The target is an HTH arsR-type domain-containing protein from Methanobrevibacter.

Target sequence: MSKVCEIKSIRNEIVEEVSKKMLPEEKYYESSNTFKILSDFNRVRIIDALNIGELCVCELSLLLDMSQSAISHQLRLLRNNDIVKFRKEDKKVYYSLNDFKITELIEKVRNIE

Starting minibinder sequence: MTLREQKNAEYNRIQSEKLDVYDEEIERRRAAGEDVSEEDKNELLAELLDLAPPETDEVEAEIERAAQ

Here is the predicted structure of the unmutated complex.
């Protein structure tokens, strides 16, 4: 075989080392999904409100100036991702945070100096 | 009454009916001697309020339907 000038655009040893230290794919799906959930103006406001107090759809609707159906849609997404939970009391359904790690992440973003 | 207020009133009326159905079903189960756990209550309530337990794909599909 003739000698060929090798211009390495890829450093195999560092690539292998980085590959071994990377996480399983599911961890990247999890973190990516968390950021997707947080990338909405209204959802972050709902999360903050529920971090302060337990609220029903009508209270959130009034607080955030959104229709009750729009609030309910966002709450469904948050509940399906285990971020909020609900309980029924008489003729009302009250929502609260289920996962407080999400508020810790939001707080860290806000505290960037 | 504004349009938003009319839509909210309709939403509340529908949700109140769903909660009545929930109460009736829980009462039926207790009258039949069934043990109704908190998990059973949460599952029933989620189904009635369109808060069905999701797979990730189901959540994405509902978002697409709501966007139409």
């Amino acid at each position: 075989m003739s000698k060929v000038c090798e211009i390495k655009s890829i450093r195999n040893e560092i690539v292998e080392e980085v590959s071994k230290k990377m996480l399983p794919e599911e961890k990247y799906y999890e973190s990516s999904n968390t950021f997707k959930i947080l990338s909405d103006f209204n959802r972050v406001r709902i999360i903050d409100a529920l971090n302060i107090g337990e609220l029903c759809v009508c209270e959130l609707s009034l607080l955030l100036d959104m229709s009750q159906s729009a609030i309910s849609h966002q709450l469904r997404l948050l509940r399906n991702n285990d971020i909020v939970k609900f309980r029924k009391e008489d003729k009302k359904v009250y929502y609260s945070l289920n996962d407080f790690k999400i508020t810790e992440l939001i707080e860290k973003v806000r505290n960037i100096e | 009454m504004t349009l938003r207020e009319q839509k909210n009133a309709e939403y509340n009326r529908i949700q109140s009916e769903k909660l009545d159905v929930y109460d009736e079903e829980i009462e039926r189960r207790r009258a039949a001697g069934e043990d109704v756990s908190e998990e059973d209550k949460n599952e029933l309530l989620a189904e009635l309020l369109d808060l069905a337990p999701p797979e990730t794909d189901e959540v994405e599909a509902e978002i697409e339907r709501a966007a139409q």

All structures and effects described here come from a structural model, so they are plausible predictions that no experiment has checked.

Q: Binder P53, in the second helix, makes no lasting contact with the target. What does P53->L do?

A: Computed binding goes up, and this variant becomes the best design so far. L53 only grazes target S72, but the binder settles into a different position. Removing a proline, which disrupts helical hydrogen bonding, may matter more than the small new contact.

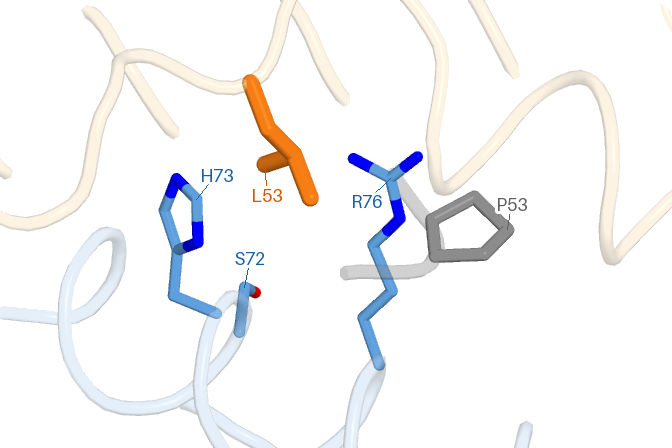
P53->L near target S72, H73 and R76, with the old binder overlaid on the new pose, the old side chain gray, the new one orange and target residues blue. Only one of the repeated predictions is pictured each time, with dashes for its possible hydrogen bonds; the text goes by what most predictions agree on, which may be fewer bonds.

Q: Binder V59, further along that helix, also has no regular partner on the target. How does V59->E fare?

A: Predicted binding is about the same, so valine stays. The glutamate finds no partner either, and binder R4 loses its contact with target M66 and its hydrogen bond to the backbone of target D65 at no evident cost.

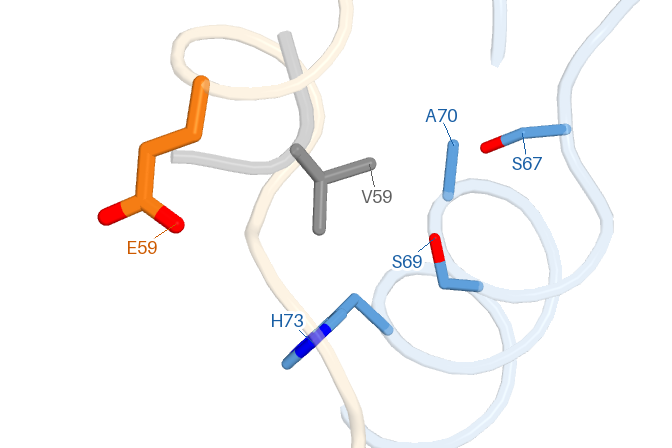
V59->E, with target S67, S69, A70 and H73.

Q: Binder D50, in the second helix, lies against target R76 and forms a salt bridge with target R79. What happens with D50->V?

A: The variant is predicted to bind more weakly and is dropped. The model cannot place it on the target with confidence. Losing a negative charge beside these arginines is a likely cause.

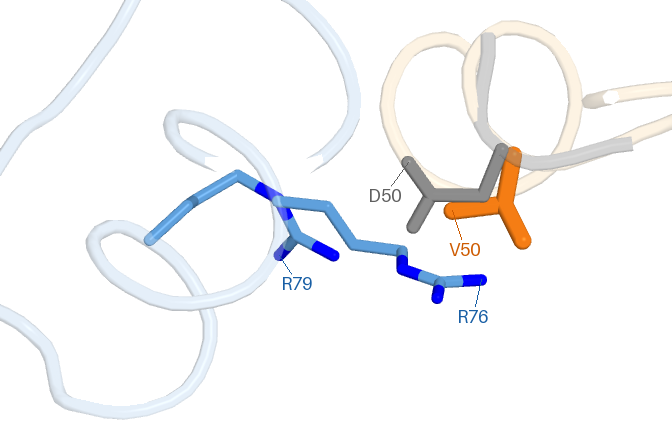
D50->V beside target R76 and R79.

Q: Binder E55, in the second helix, does not engage the target. Does E55->D matter?

A: Computed binding hardly moves, and E55 is retained. The shorter acid stays out of the interface too, although binder L53 now touches target H73 and binder P54 touches target S69.

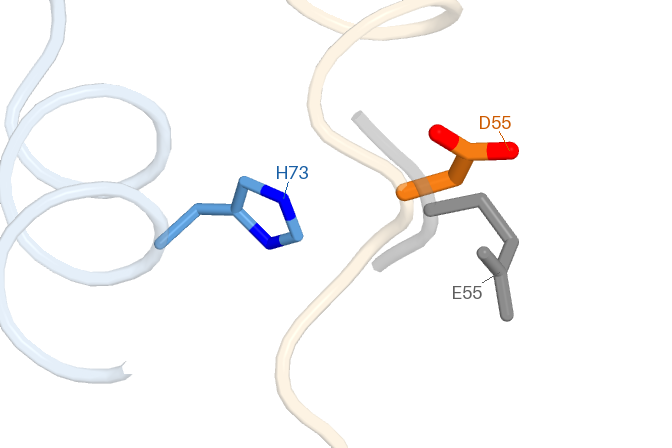
E55->D near target H73.

Q: Binder N42, in the second helix, rests against F86 on a target strand. What comes of N42->Y?

A: Predicted binding is stronger, and Y42 joins the best design so far. The tyrosine meets the same target residue, F86. It may cover that nonpolar ring better than a small polar amide does, though the contacts alone do not establish why it helps.

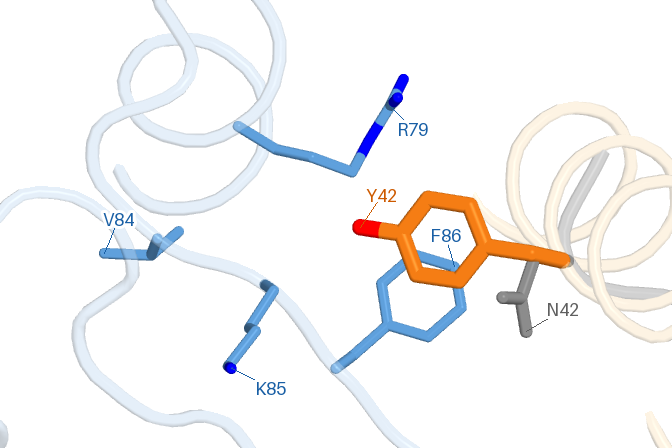
N42->Y, with target R79, V84, K85 and F86.

Q: Binder R4, near the start of the first helix, forms a salt bridge with D65 in a target loop. What is the effect of R4->K?

A: The mutation is expected to hurt, so arginine stays. Lysine keeps the salt bridge and touches target S67, but hydrogen bonds from binder N12 to target Q68 and from binder E60 to target S67 disappear. Charge alone seems insufficient; arginine's reach and broad guanidinium group may seat the helix better.

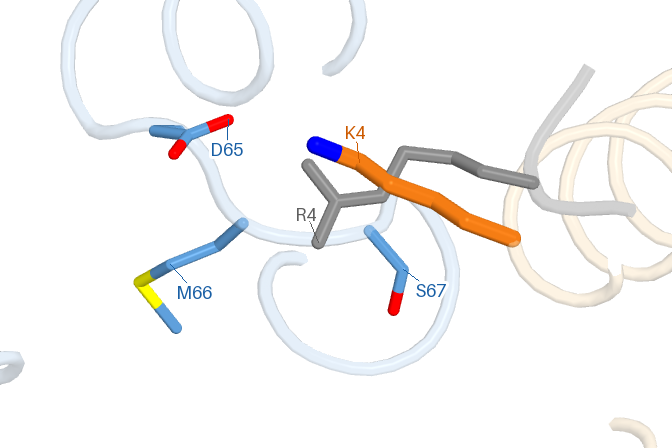
R4->K beside target D65, M66 and S67.

Q: Binder R30, late in the first helix, sits away from the target. What about R30->K?

A: Predicted binding is essentially unchanged, and the mutation is not kept. Lysine preserves the charge and likewise makes no contact, so there is probably little for it to alter.

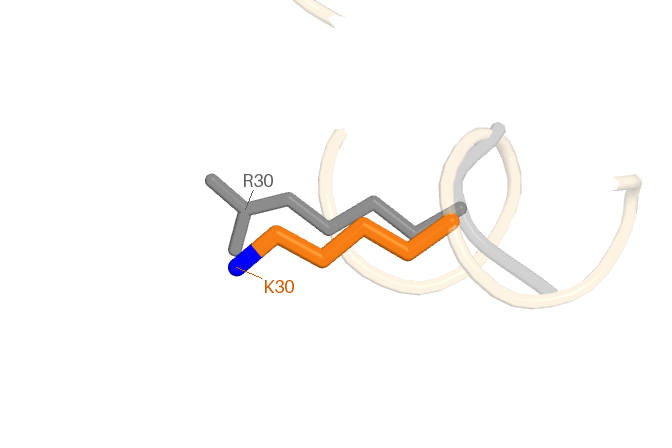
R30->K, with no target residue near enough to show.

Q: Binder D50 still sits against target R76 and pairs with target R79. How does D50->S compare?

A: Computed binding goes down, and D50 remains. Serine hydrogen-bonds to target R79 and, through its backbone, to target R76, while binder E60 loses its bond to target S67. Neutral hydrogen bonds apparently cannot replace the attraction of an acid.

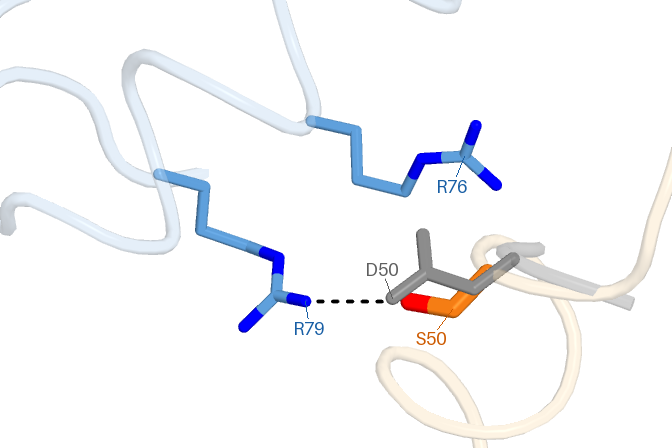
D50->S beside target R76 and R79.

Q: In the binder's first helix, N8 touches target Q68 and hydrogen-bonds to its backbone. Binder Y11 lies against target V57, Q68, S69 and S72, hydrogen-bonding to S72, and binder Y22 leans on target K88. What do N8->D, Y11->F and Y22->H do together?

A: This variant is predicted to bind more tightly, and all three mutations are carried forward. D8 keeps the asparagine's contacts, F11 stays against target Q68, S69 and S72 without the hydrogen bond, and H22 forms a hydrogen bond to target K88.

Binder L19 also gains a backbone hydrogen bond to target K88 and a contact with target K92, while binder N12 and E60 lose their bonds to target Q68 and S67. A better hold on K88 could explain the gain, but no single mutation can be credited.

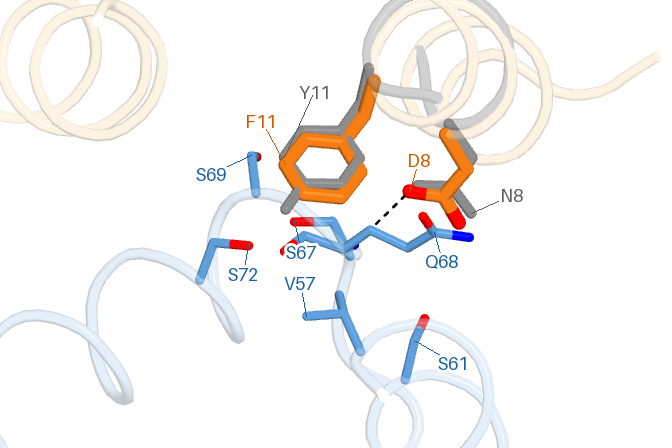
Y11->F and N8->D, with target V57, S61, S67, Q68, S69 and S72.

Q: With binder D50 still facing target R76 and R79, what does D50->Q do?

A: Predicted binding is weaker, and the variant is set aside. Glutamine hydrogen-bonds to target N80 and gives up the arginines. Valine, serine and glutamine differ in size and polarity but are all uncharged, which suggests that the negative charge is what counts.

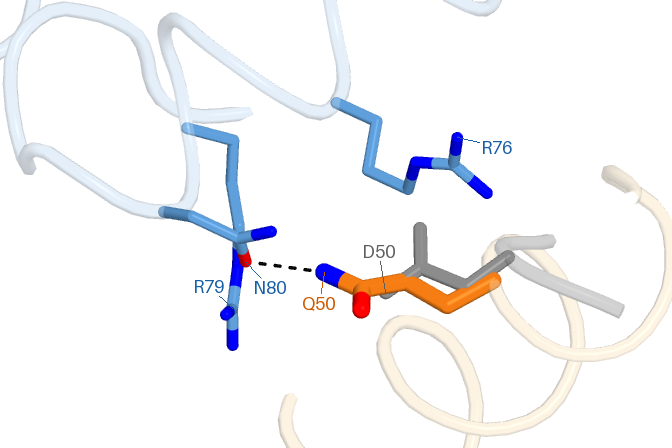
D50->Q, with target R76, R79 and N80.

Q: Binder N12, in the first helix, now only brushes target C58 and Q68. What follows from N12->Q?

A: The mutation is expected to help and enters the best design so far. Q12 lies against target Q68 and hydrogen-bonds to it, though binder L19 loses touch with target K92. The extra methylene probably brings the amide within comfortable reach of its partner.

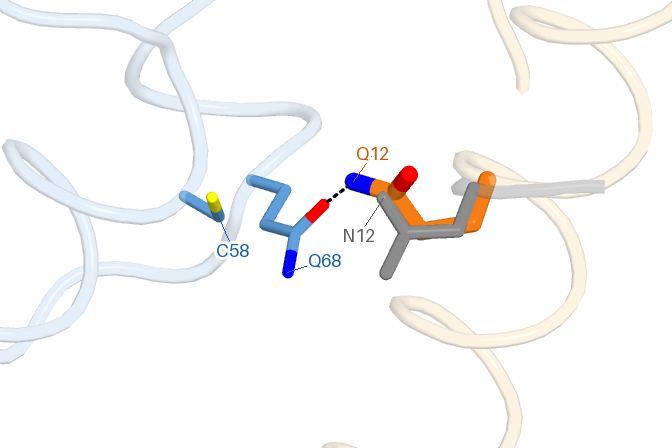
N12->Q near target C58 and Q68.

Q: Binder D8 touches target Q68 and bonds to its backbone. In the binder's second helix, L45 rests against target F86 and K88, while E58 has no stable partner. How does a variant with D8->E, L45->W and E58->S fare?

A: Computed binding goes down sharply, and none of the three is kept. The model finds no reliable placement for the binder. Tryptophan might crowd the target's strands, or the longer acid might spoil the backbone bond, but these effects cannot be separated.

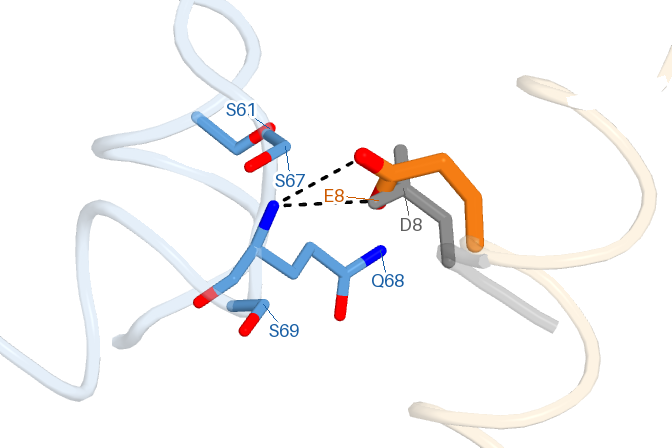
D8->E, with target S61, S67, Q68 and S69.

Q: Binder R4 now pairs with target D65, hydrogen-bonds to the backbone of target M66 and lies along target M66 and S67. What happens with R4->M?

A: The variant is predicted to bind more weakly, so R4 stays. Methionine keeps only the contact with target S67, and new contacts from binder L53 to target S72 and H73 do not compensate. Taken with the lysine result, this suggests the loop favors both arginine's charge and its hydrogen-bonding geometry.

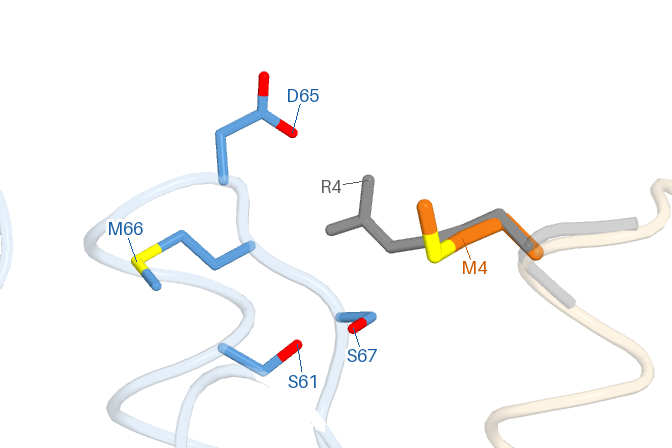
R4->M, with target S61, D65, M66 and S67.

Q: Binder D8 bonds to the backbone of target Q68, binder H22 bonds to target K88, and binder Y42 touches target F86. What is the combined effect of D8->N, H22->Y and Y42->T?

A: Predicted binding is weaker, and the best design so far stands. N8 and T42 keep the same partners, but Y22 touches target K88 without a hydrogen bond. The binder moves on the target, losing the bonds from its R4 to the target M66 backbone and from its L19 backbone to target K88. A looser hold on K88 may contribute, but the blame cannot be assigned to one mutation.

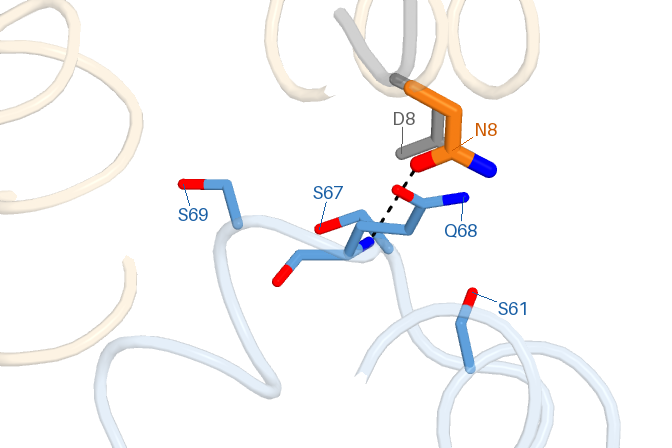
D8->N, with target S61, S67, Q68 and S69.

Q: Binder Y42 sits against target F86. What does Y42->L do?

A: Computed binding goes down, and tyrosine is retained. Leucine still reaches target F86, but binder L49 loses its contact with that ring, even as binder L53 picks up target S72 and H73. Being hydrophobic is evidently not enough at this position.

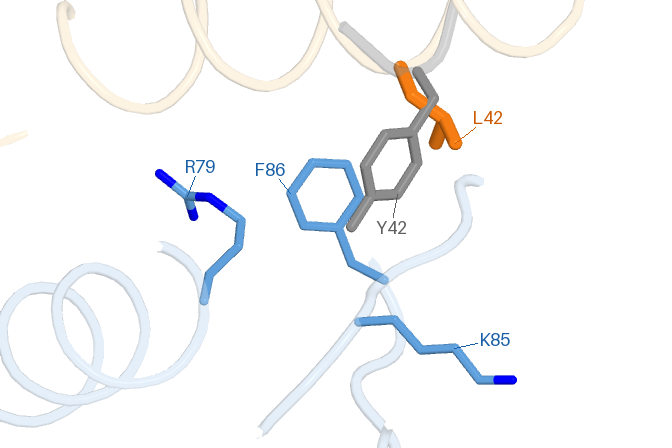
Y42->L, with target R79, K85 and F86.

Q: Binder E58, in the second helix, has no consistent contact with the target. What comes of E58->R?

A: Predicted binding is stronger, making this the best design so far. R58 does not engage the target either. However, binder L53 gains target S72 and H73, and binder D57 hydrogen-bonds to target H73, while the backbone bond from binder L19 to target K88 is lost. The effect is probably indirect, perhaps because a positive charge steadies this acidic stretch of the binder.

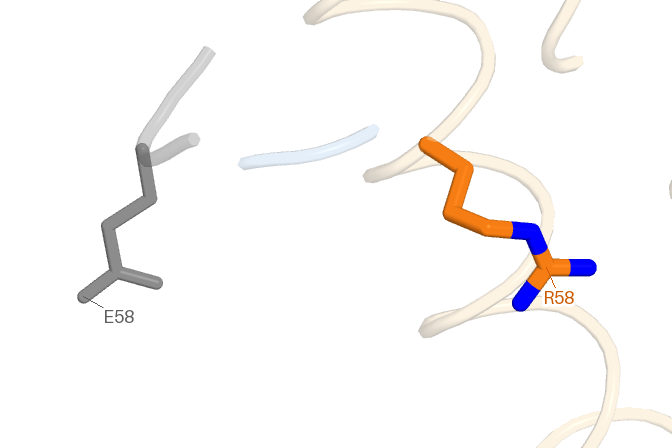
E58->R, with the old binder overlaid on the new pose and no target residue near enough to show.

Q: Binder F11 lies against target V57, Q68, S69 and S72. How does F11->I compare?

A: The mutation is expected to hurt and is discarded. Isoleucine reaches only target Q68 and S69. Binder R4 also loses its close fit against target M66 and S67, and binder D8 loses its bond to the target Q68 backbone. A broad ring, whether tyrosine or phenylalanine, seems to span this patch better than a shorter, branched side chain.

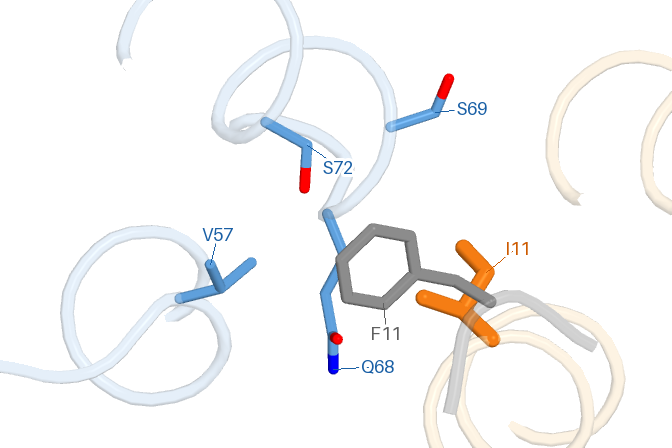
F11->I, with target V57, Q68, S69 and S72.

Q: Binder Y42 still contacts target F86. What does Y42->T do on its own?

A: Computed binding stays about level, and Y42 is left in place. Threonine also touches target F86. Binder L49 loses that ring, while binder L19 regains its backbone bond to target K88. An aromatic residue thus appears unnecessary at 42, and the contacts do not clearly explain why threonine is tolerated when leucine is not.

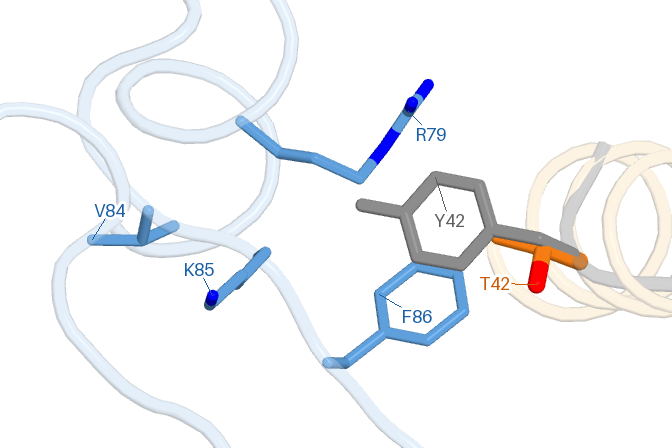
Y42->T, with target R79, V84, K85 and F86.

Q: Binder D8 touches target Q68 and hydrogen-bonds to its backbone. What about D8->N alone?

A: Predicted binding shows no clear change, so D8 stays. Asparagine makes the same contacts, suggesting that charge matters little here. Binder L19 regains its backbone bond to target K88 but loses target V93, and binder R4 loses its bond to the target M66 backbone.

Since D8->N and Y42->T are each tolerated alone, H22->Y is the likelier cause of their joint variant's weaker predicted binding, although it is never tested by itself.

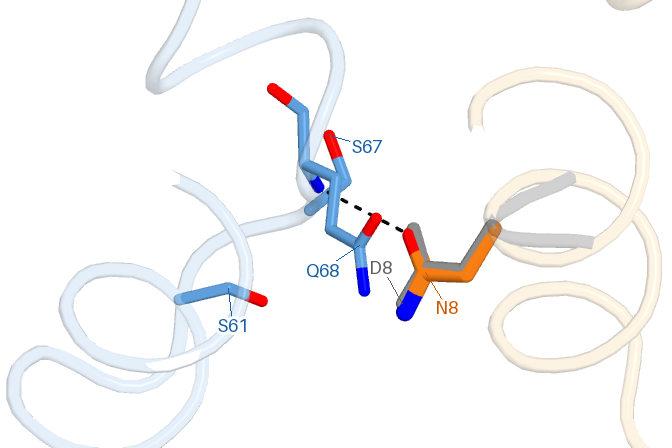
D8->N, with target S61, S67 and Q68.

The best design overall carries N8->D, Y11->F, N12->Q, Y22->H, N42->Y, P53->L and E58->R. It is predicted to bind far more tightly than the starting design, and its interface is modelled with confidence.

Final sequence: MTLREQKDAEFQRIQSEKLDVHDEEIERRRAAGEDVSEEDKYELLAELLDLALPETDRVEAEIERAAQ

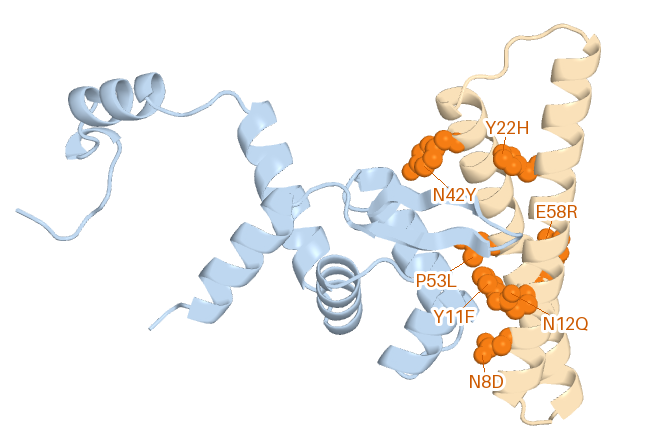
The final complex, with the target in pale blue, the binder in pale orange and side chains that differ from the start as orange spheres.

Along the binder's first helix, the predictions favor arginine at 4 for the target's D65 loop, aspartate or asparagine at 8 and glutamine at 12 for target Q68, and an aromatic ring at 11 across target V57, Q68, S69 and S72. Further along, binder L19 lies against target K88, K91 and V93, while binder D20 and D23 pair with the lysines there. Binder H22 bonds to target K88, though its individual benefit is uncertain.

In the second helix, the modelled interface gathers binder L45, A46 and L49 around target F86, with tyrosine or threonine at 42. The predictions favor aspartate at 50 near target R76 and R79, although the salt bridge to R79 is not seen in the final model. They also favor leucine over proline at 53 and, indirectly, arginine at 58, with binder D57 and E60 hydrogen-bonding to target H73 and S69.

The substitutions tried at binder positions 30, 55 and 59 make little predicted difference. Those to avoid are lysine or methionine at 4, isoleucine at 11, leucine at 42, uncharged residues at 50, and the combination of E8, W45 and S58.